Shaping a minibinder against a putative pre-16S rRNA nuclease

The target is a putative pre-16S rRNA nuclease from Gammaproteobacteria, or possibly one domain of it: MIVIGLDFGLKHLGVSVGDTHSCVANPVGSIYSKSNNFFVKLDAIIRQWCPALIVIGMPLNADGTKQPLSGLVTQFGNQCKERYNLNIEYVDERWTTVEAKAQLFAEGGVKKLDKSLIDAASAQIILQQWFDINSRKS

The starting binder has 91 residues: QKKKKELEAAIEQLDLKFERFLTKEFRQRERLLRQAFREAEKKLASGDGDEGLRARFERAYYRIQDRFQEEADKIFDKLIDEYNKAKKKAQ

Modelled complex:
Amino acid sequence: MIVIGLDFGLKHLGVSVGDTHSCVANPVGSIYSKSNNFFVKLDAIIRQWCPALIVIGMPLNADGTKQPLSGLVTQFGNQCKERYNLNIEYVDERWTTVEAKAQLFAEGGVKKLDKSLIDAASAQIILQQWFDINSRKS
Amino acid sequence: QKKKKELEAAIEQLDLKFERFLTKEFRQRERLLRQAFREAEKKLASGDGDEGLRARFERAYYRIQDRFQEEADKIFDKLIDEYNKAKKKAQ
């Protein structure tokens, strides 16, 4: 089944896509919205890929407690569930940003450290973590 | 054209400087932290500690990892800032 991975931010939404058969996440892009309304462009992505599941990164403190952004992520996930009639799952994203930057730097140096690419790579890492957790279950 | 070549040279120097950081300092520290975590997990799995000790270790490990990630992120931000300054100067 197709799964969409999301890296939620106040003005940017990172997007990735993957398939549960291959268990490989791929970056799609980044949606910008000054108003924090990503749904115009996200609707098109949902229509294109027809996912069965949405996975969203949950920003947590190092000790596992919620950050202020955590409540907004949950609210956004509930909006997605209501709008798309899809299940929403969350993955711990405590350390994805540095990994996304390191991955992009290894691919093409400092020129790859663009906000849009970082957002898409972060969403890819979030979705890949979900695959890794679920593929370990026998 | 002269400014374009200066930008390209600045980018190459930034890439080399940062690649050395990733190879020598950041990646090696990350590997050592992961190794320490795996050794602690093995000890807990063998019954040397209880669940309270496991929770305390996990919190301490994640705090150390988070500080390391913050340091690395600051260096990435400085790299990006230096790149943007060089790019602007070349325009």
């Amino acid at each position: 089944m197709i799964v969409i991975g999301l890296d939620f931010g106040l003005k940017h939404l990172g997007v990735s896509v993957g398939d549960t058969h291959s268990c490989v996440a791929n970056p799609v892009g980044s949606i910008y919205s000054k108003s924090n309304n990503f749904f115009v462009k996200l609707d098109a992505i949902i229509r294109q890929w027809c996912p069965a599941l949405i996975v969203i990164g949950m920003p947590l403190n190092a000790d596992g407690t919620k950050q202020p952004l955590s409540g907004l992520v949950t609210q956004f996930g509930n909006q997605c569930k209501e709008r798309y009639n899809l299940n929403i799952e969350y993955v711990d994203e405590r350390w994805t940003t540095v990994e996304a930057k390191a991955q992009l730097f290894a691919e093409g140096g400092v020129k790859k450290l663009d906000k849009s690419l970082i957002d898409a790579a972060s969403a890819q890492i979030i979705l890949q973590q979900w695959f890794d957790i679920n593929s370990r279950k026998s | 054209q002269k400014k374009k070549k200066e930008l390209e040279a600045a980018i190459e120097q930034l890439d080399l400087k940062f690649e050395r950081f990733l190879t020598k300092e950041f990646r090696q520290r990350e590997r050592l932290l992961r190794q320490a975590f795996r050794e602690a997990e093995k000890k807990l799995a063998s019954g040397d500690g209880d669940e309270g000790l496991r929770a305390r270790f996990e919190r301490a490990y994640y705090r150390i990892q988070d500080r390391f990630q913050e340091e690395a992120d600051k260096i990435f931000d400085k790299l990006i800032d230096e790149y943007n300054k060089a790019k602007k100067k070349a325009q």

The site on the target comprises Trp95, Val98, Glu99, Lys101, Ala102, Phe105, Val110 and Lys111 in helices, plus Ala62, Arg94, Gly109 and Leu113 in loops. All structures and binding effects here are computed, not measured. Each variant is compared with the baseline, the best design so far. That begins as the starting binder, which has no reliable predicted pose and so no contacts to describe.

The first variant changes phenylalanine 18 to valine in the binder's first helix, and tyrosine 62 to phenylalanine and aspartate 77 to glutamine in its second. In the model, the trio appears to compromise binding. There is still no dependable pose to explain why.

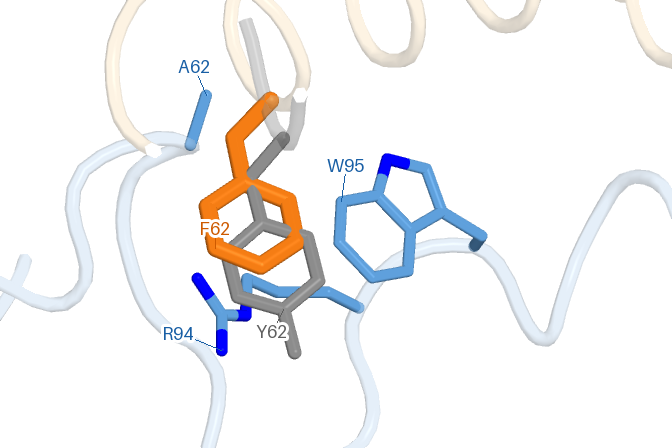
Tyrosine 62 to phenylalanine near target Ala62, Arg94 and Trp95, with the old side chain gray, the new one orange and target residues blue. Dashes in these pictures mark polar contacts in a single prediction; some don't hold up in repeat predictions, and the text doesn't count them.

Next come glutamate 19 to lysine in the first helix, with arginine 63 to histidine and aspartate 73 to isoleucine in the second. Together they weaken predicted binding. The placement stays uncertain, and no single mutation can be blamed.

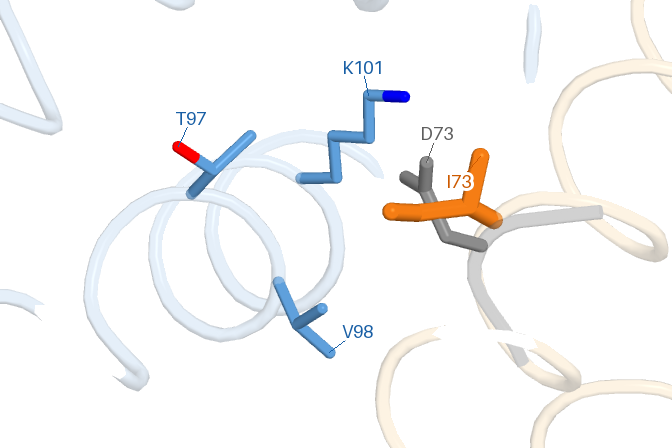
Aspartate 73 to isoleucine near target Thr97, Val98 and Lys101.

Phenylalanine 18 to tryptophan enlarges an aromatic side chain on the first helix. The calculations indicate that it disfavors complex formation. Both variants altering this position have fared worse, but neither offers a pose to interpret.

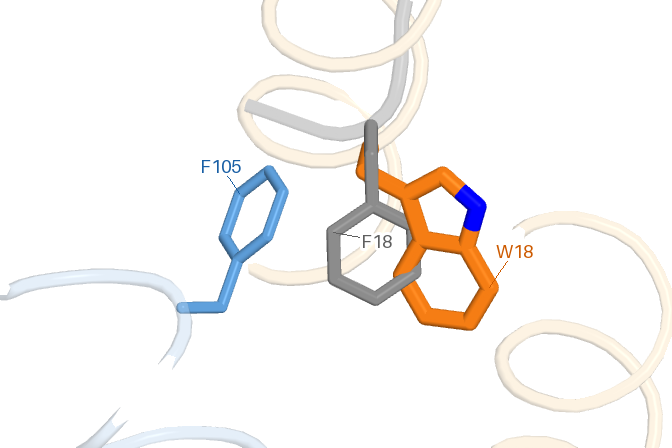
Phenylalanine 18 to tryptophan near target Phe105.

Aspartate 48 to glutamate lengthens an acidic side chain by one carbon, in the loop between the binder's helices. Its predicted effect on binding is highly favorable, and it becomes the baseline. The binder now has a credible pose, yet Glu48 makes no lasting contact with the target. The loop may influence how the helices sit, but the contacts do not explain the gain.

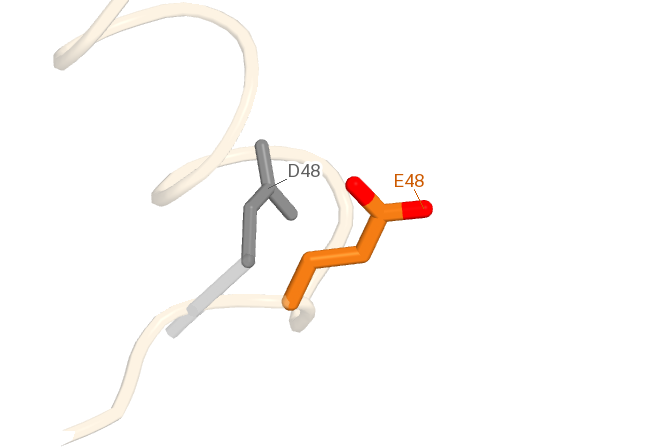
Aspartate 48 to glutamate with the binders superimposed and no target residue near enough to draw.

In this baseline, binder Asp73 forms a salt bridge with target Lys101. If aspartate 73 is changed to valine, the binder is expected to bind far less strongly. The pose becomes unreliable. Valine gives up the charge pair and may be too short to compensate by packing; its branching near the backbone also suits helices poorly.

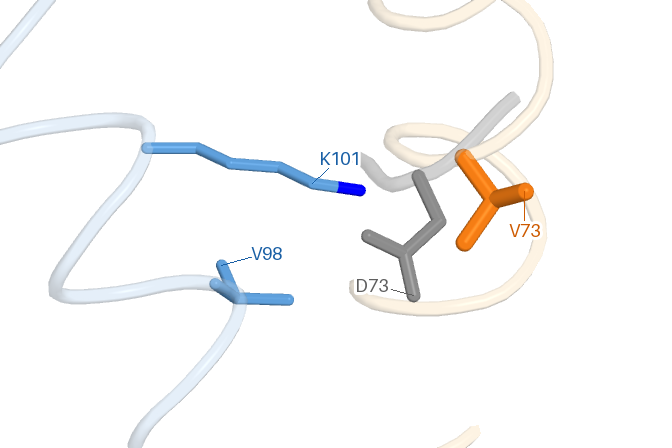
Aspartate 73 to valine, overlaid on the baseline pose near target Val98 and Lys101.

Aspartate 73 to tyrosine puts a large ring in place of the same salt bridge. This change sharply decreases predicted affinity, again leaving no trustworthy pose. Extra size is apparently not enough, and the rigid ring may fit badly here.

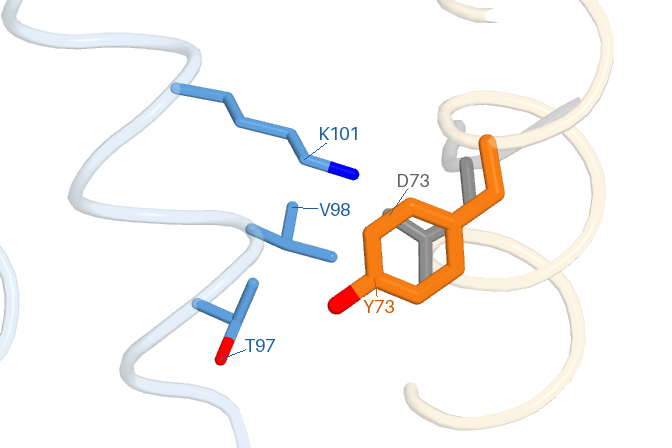
Aspartate 73 to tyrosine, overlaid on the baseline pose near target Thr97, Val98 and Lys101.

The next variant combines aspartate 15 to tyrosine, tyrosine 61 to tryptophan and arginine 63 to leucine. Asp15, on the first helix, rests against target Phe105 and Gly109 and hydrogen bonds to the backbone of Val110. On the second helix, Tyr61 grazes target Trp95 and Arg63 has no stable partner. The combination appears to compromise modelled binding severely, and the pose is lost. Disrupting the backbone hydrogen bond is a plausible cause, though the other mutations may contribute.

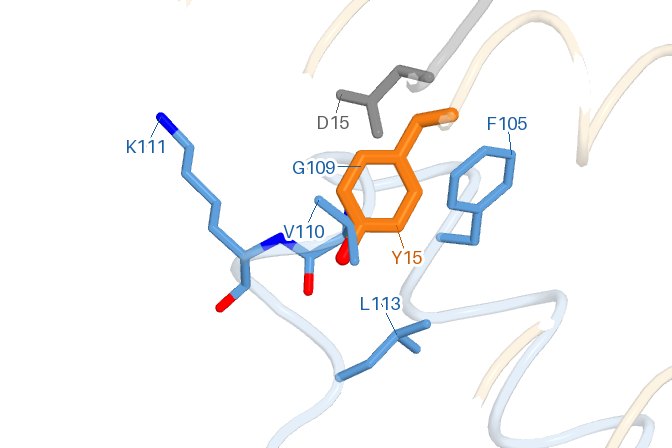
Aspartate 15 to tyrosine, overlaid on the baseline pose near target Phe105, Gly109, Val110, Lys111 and Leu113.

Tyrosine 62 to aspartate replaces a binder ring that lies against target Ala62 and Trp95. It strengthens predicted binding and joins Glu48 in the baseline. Asp62 still touches Trp95 and adds a salt bridge with target Arg94, while binder Tyr61 settles against Trp95. Pairing with the arginine's positive charge seems worth more than the ring's packing.

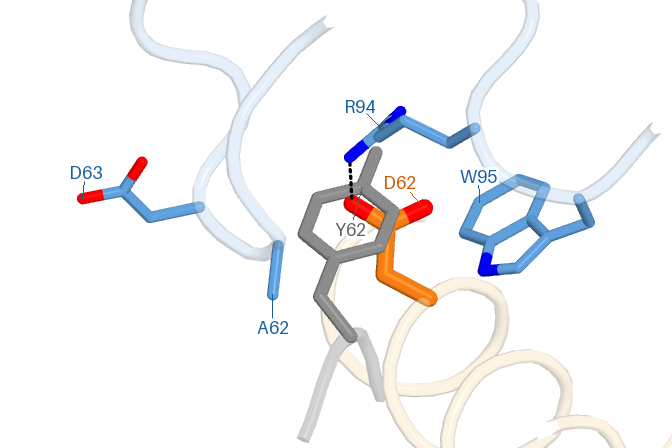
Tyrosine 62 to aspartate near target Ala62, Asp63, Arg94 and Trp95.

Another variant makes aspartate 15 to serine, tyrosine 61 to histidine and aspartate 66 to phenylalanine. Asp15 holds its three target partners, Tyr61 leans on Trp95, and Asp66, in the second helix, hydrogen bonds to that tryptophan. The calculations find the set unfavorable for complex formation. Ser15 keeps only Phe105, and His61 hardly reaches Trp95. Phe66 packs against target Ala62 and Trp95, and binder Ala72 meets Val98. These gains apparently fail to offset the losses, although no mutation is isolated.

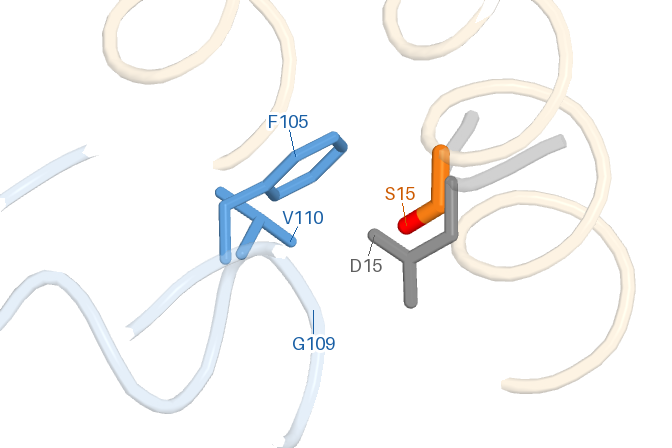
Aspartate 15 to serine near target Phe105, Gly109 and Val110.

Aspartate 66 to glycine removes the side chain that hydrogen bonds to target Trp95. The predicted effect on binding is roughly nil, and the baseline stands. Gly66 only brushes Trp95, and binder Tyr61 and Asp62 stop packing against it. That hydrogen bond therefore looks dispensable.

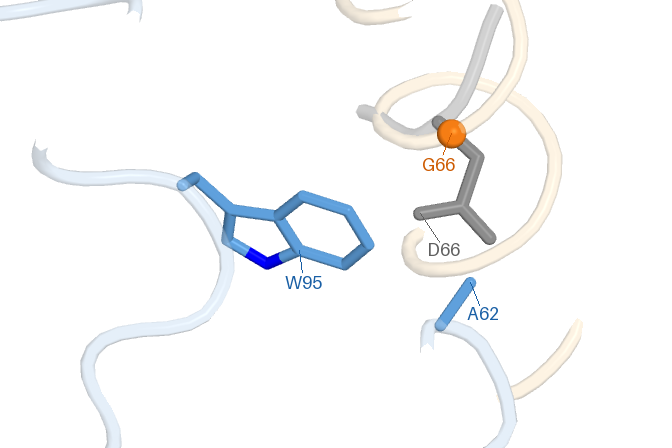
Aspartate 66 to glycine near target Ala62 and Trp95.

Aspartate 62 to asparagine, glutamine 65 to arginine and aspartate 73 to leucine all alter the second helix. The aspartates pair with target Arg94 and Lys101 respectively, and Asp62 and Gln65 touch Trp95. With these mutations, the binder is expected to bind much less strongly. No convincing pose remains. Removing two acids and adding an arginine opposite two positive target residues may be too much at once.

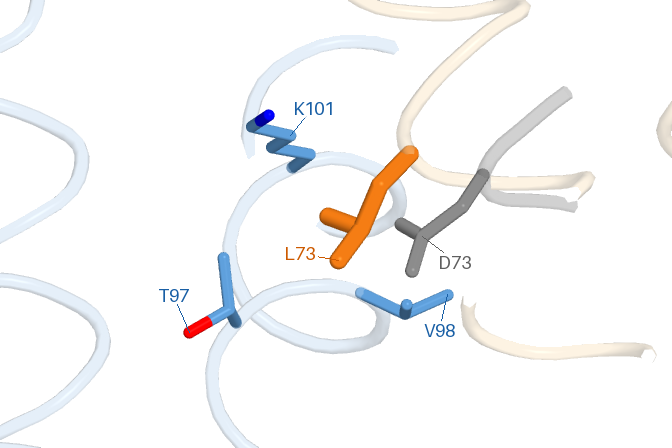
Aspartate 73 to leucine near target Thr97, Val98 and Lys101.

A further variant joins lysine 5 to glutamate, aspartate 66 to alanine and aspartate 73 to leucine. Lys5, on the first helix, has no steady partner, Asp66 hydrogen bonds to target Trp95, and Asp73 pairs with Lys101. The set increases predicted affinity, and all three mutations enter the baseline. Glu5 stays clear of the target, Ala66 packs against Trp95 while binder Tyr61 lets go, and Leu73 lies against Val98 and Lys101.

Leucine favors helices and can cover the greasy stem of a lysine, so it may replace the salt bridge where valine and tyrosine could not. The credit remains shared, but Leu73 is evidently tolerable here, which shifts suspicion for the previous variant toward Asn62 and Arg65.

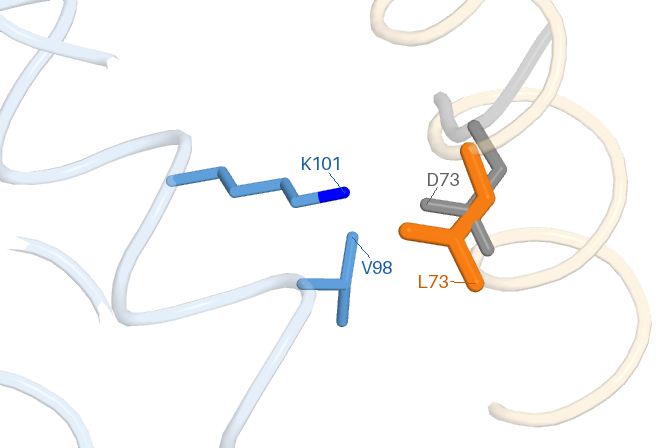
Aspartate 73 to leucine near target Val98 and Lys101.

Glutamate 19 to alanine trims a binder residue resting on target Phe105. In the model, it appears to be about neutral and is not kept. Ala19 retains the contact, suggesting that the ring needs only nearby carbon atoms. Binder Glu8 also gains a salt bridge with target Lys111, without evident benefit.

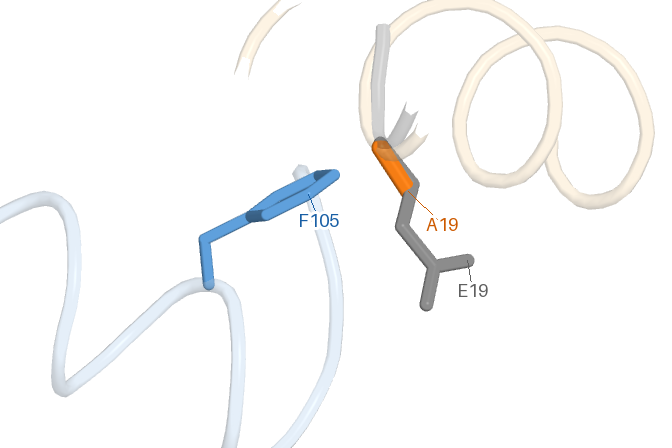
Glutamate 19 to alanine near target Phe105.

Aspartate 15 to asparagine removes the charge from the residue touching target Phe105, Gly109 and the Val110 backbone. It leaves predicted binding essentially as is, so the baseline stays. Asn15 preserves all three contacts, including the hydrogen bond, and the Glu8 bridge to Lys111 appears again. Shape and hydrogen bonding seem to matter more here than charge.

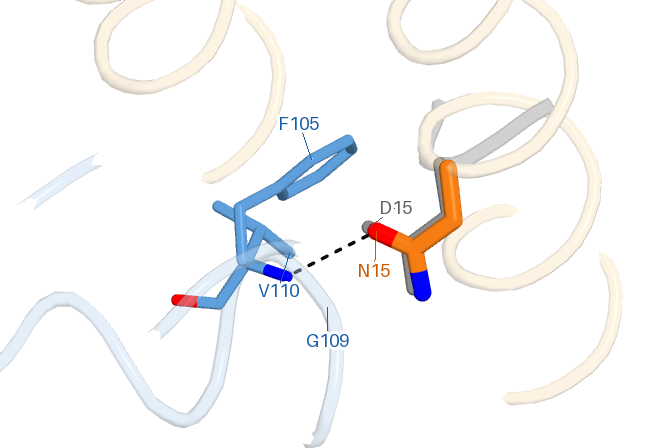
Aspartate 15 to asparagine near target Phe105, Gly109 and Val110.

Leucine 22 to isoleucine reshapes another first-helix neighbor of target Phe105. The calculations indicate little effect on complex formation, and Leu22 stays. Ile22 reaches the same ring, and Glu8 again pairs with Lys111. Either hydrophobic shape seems to serve.

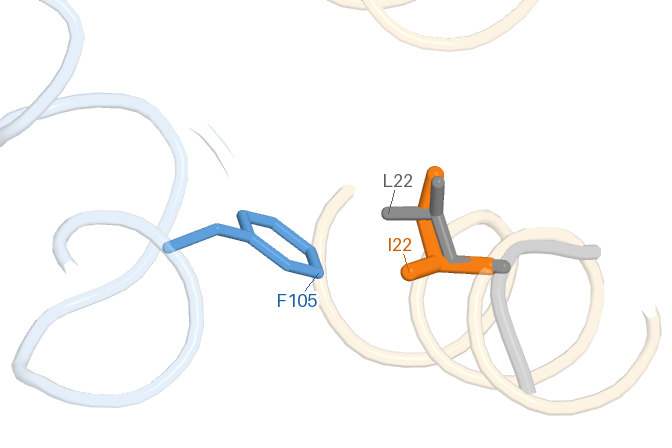
Leucine 22 to isoleucine near target Phe105.

Phenylalanine 68 to alanine removes a second-helix ring that presses on target Val98. Its predicted effect on binding is strongly unfavorable, and it is dropped. Ala68 has no steady target contact. Binder Phe26 and Ala72 now touch Val98, but apparently cannot replace the large hydrophobic surface.

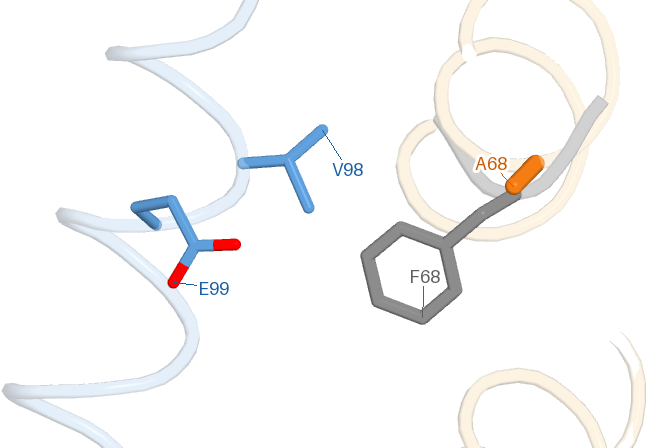
Phenylalanine 68 to alanine near target Val98 and Glu99.

The best design carries Glu5, Glu48, Asp62, Ala66 and Leu73, with a confidently modelled interface and far better predicted binding than the start: QKKKEELEAAIEQLDLKFERFLTKEFRQRERLLRQAFREAEKKLASGEGDEGLRARFERAYDRIQARFQEEALKIFDKLIDEYNKAKKKAQ

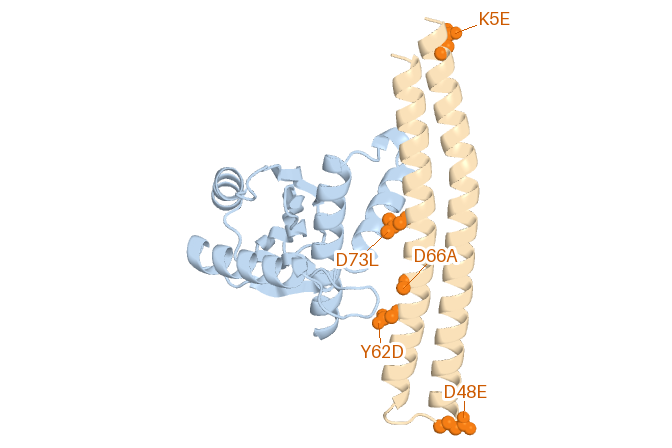
The final complex, with the target pale blue, the binder pale orange and side chains that differ from the start as orange spheres.

The predictions favor a hydrophobic stripe along the target's helical face. Binder Phe68 and Leu73 cover Val98, and Phe26 meets Ala102. Phe76 spans Lys101, Ala102, Phe105 and Leu113, while Leu79, Ile80 and Tyr83 extend the cover over Val110, Lys111 and Leu113. Of these, only positions 68 and 73 were varied. Target Phe105 accepts leucine or isoleucine at binder position 22 and glutamate or alanine at 19, and Trp95 is cradled by Gln65, Gln69 and a small Ala66.

Around that stripe, the models favor aspartate at binder position 62 for target Arg94, and aspartate or asparagine at 15 for the Val110 backbone. Binder Arg29 pairs with Glu99, Gln69 hydrogen bonds to the Arg94 backbone, and the loop prefers glutamate at 48 for reasons unexplained. The predictions argue against shrinking Phe68, placing valine or tyrosine at 73 and, more tentatively, giving up the hydrogen bond at 15 or the charge at 62.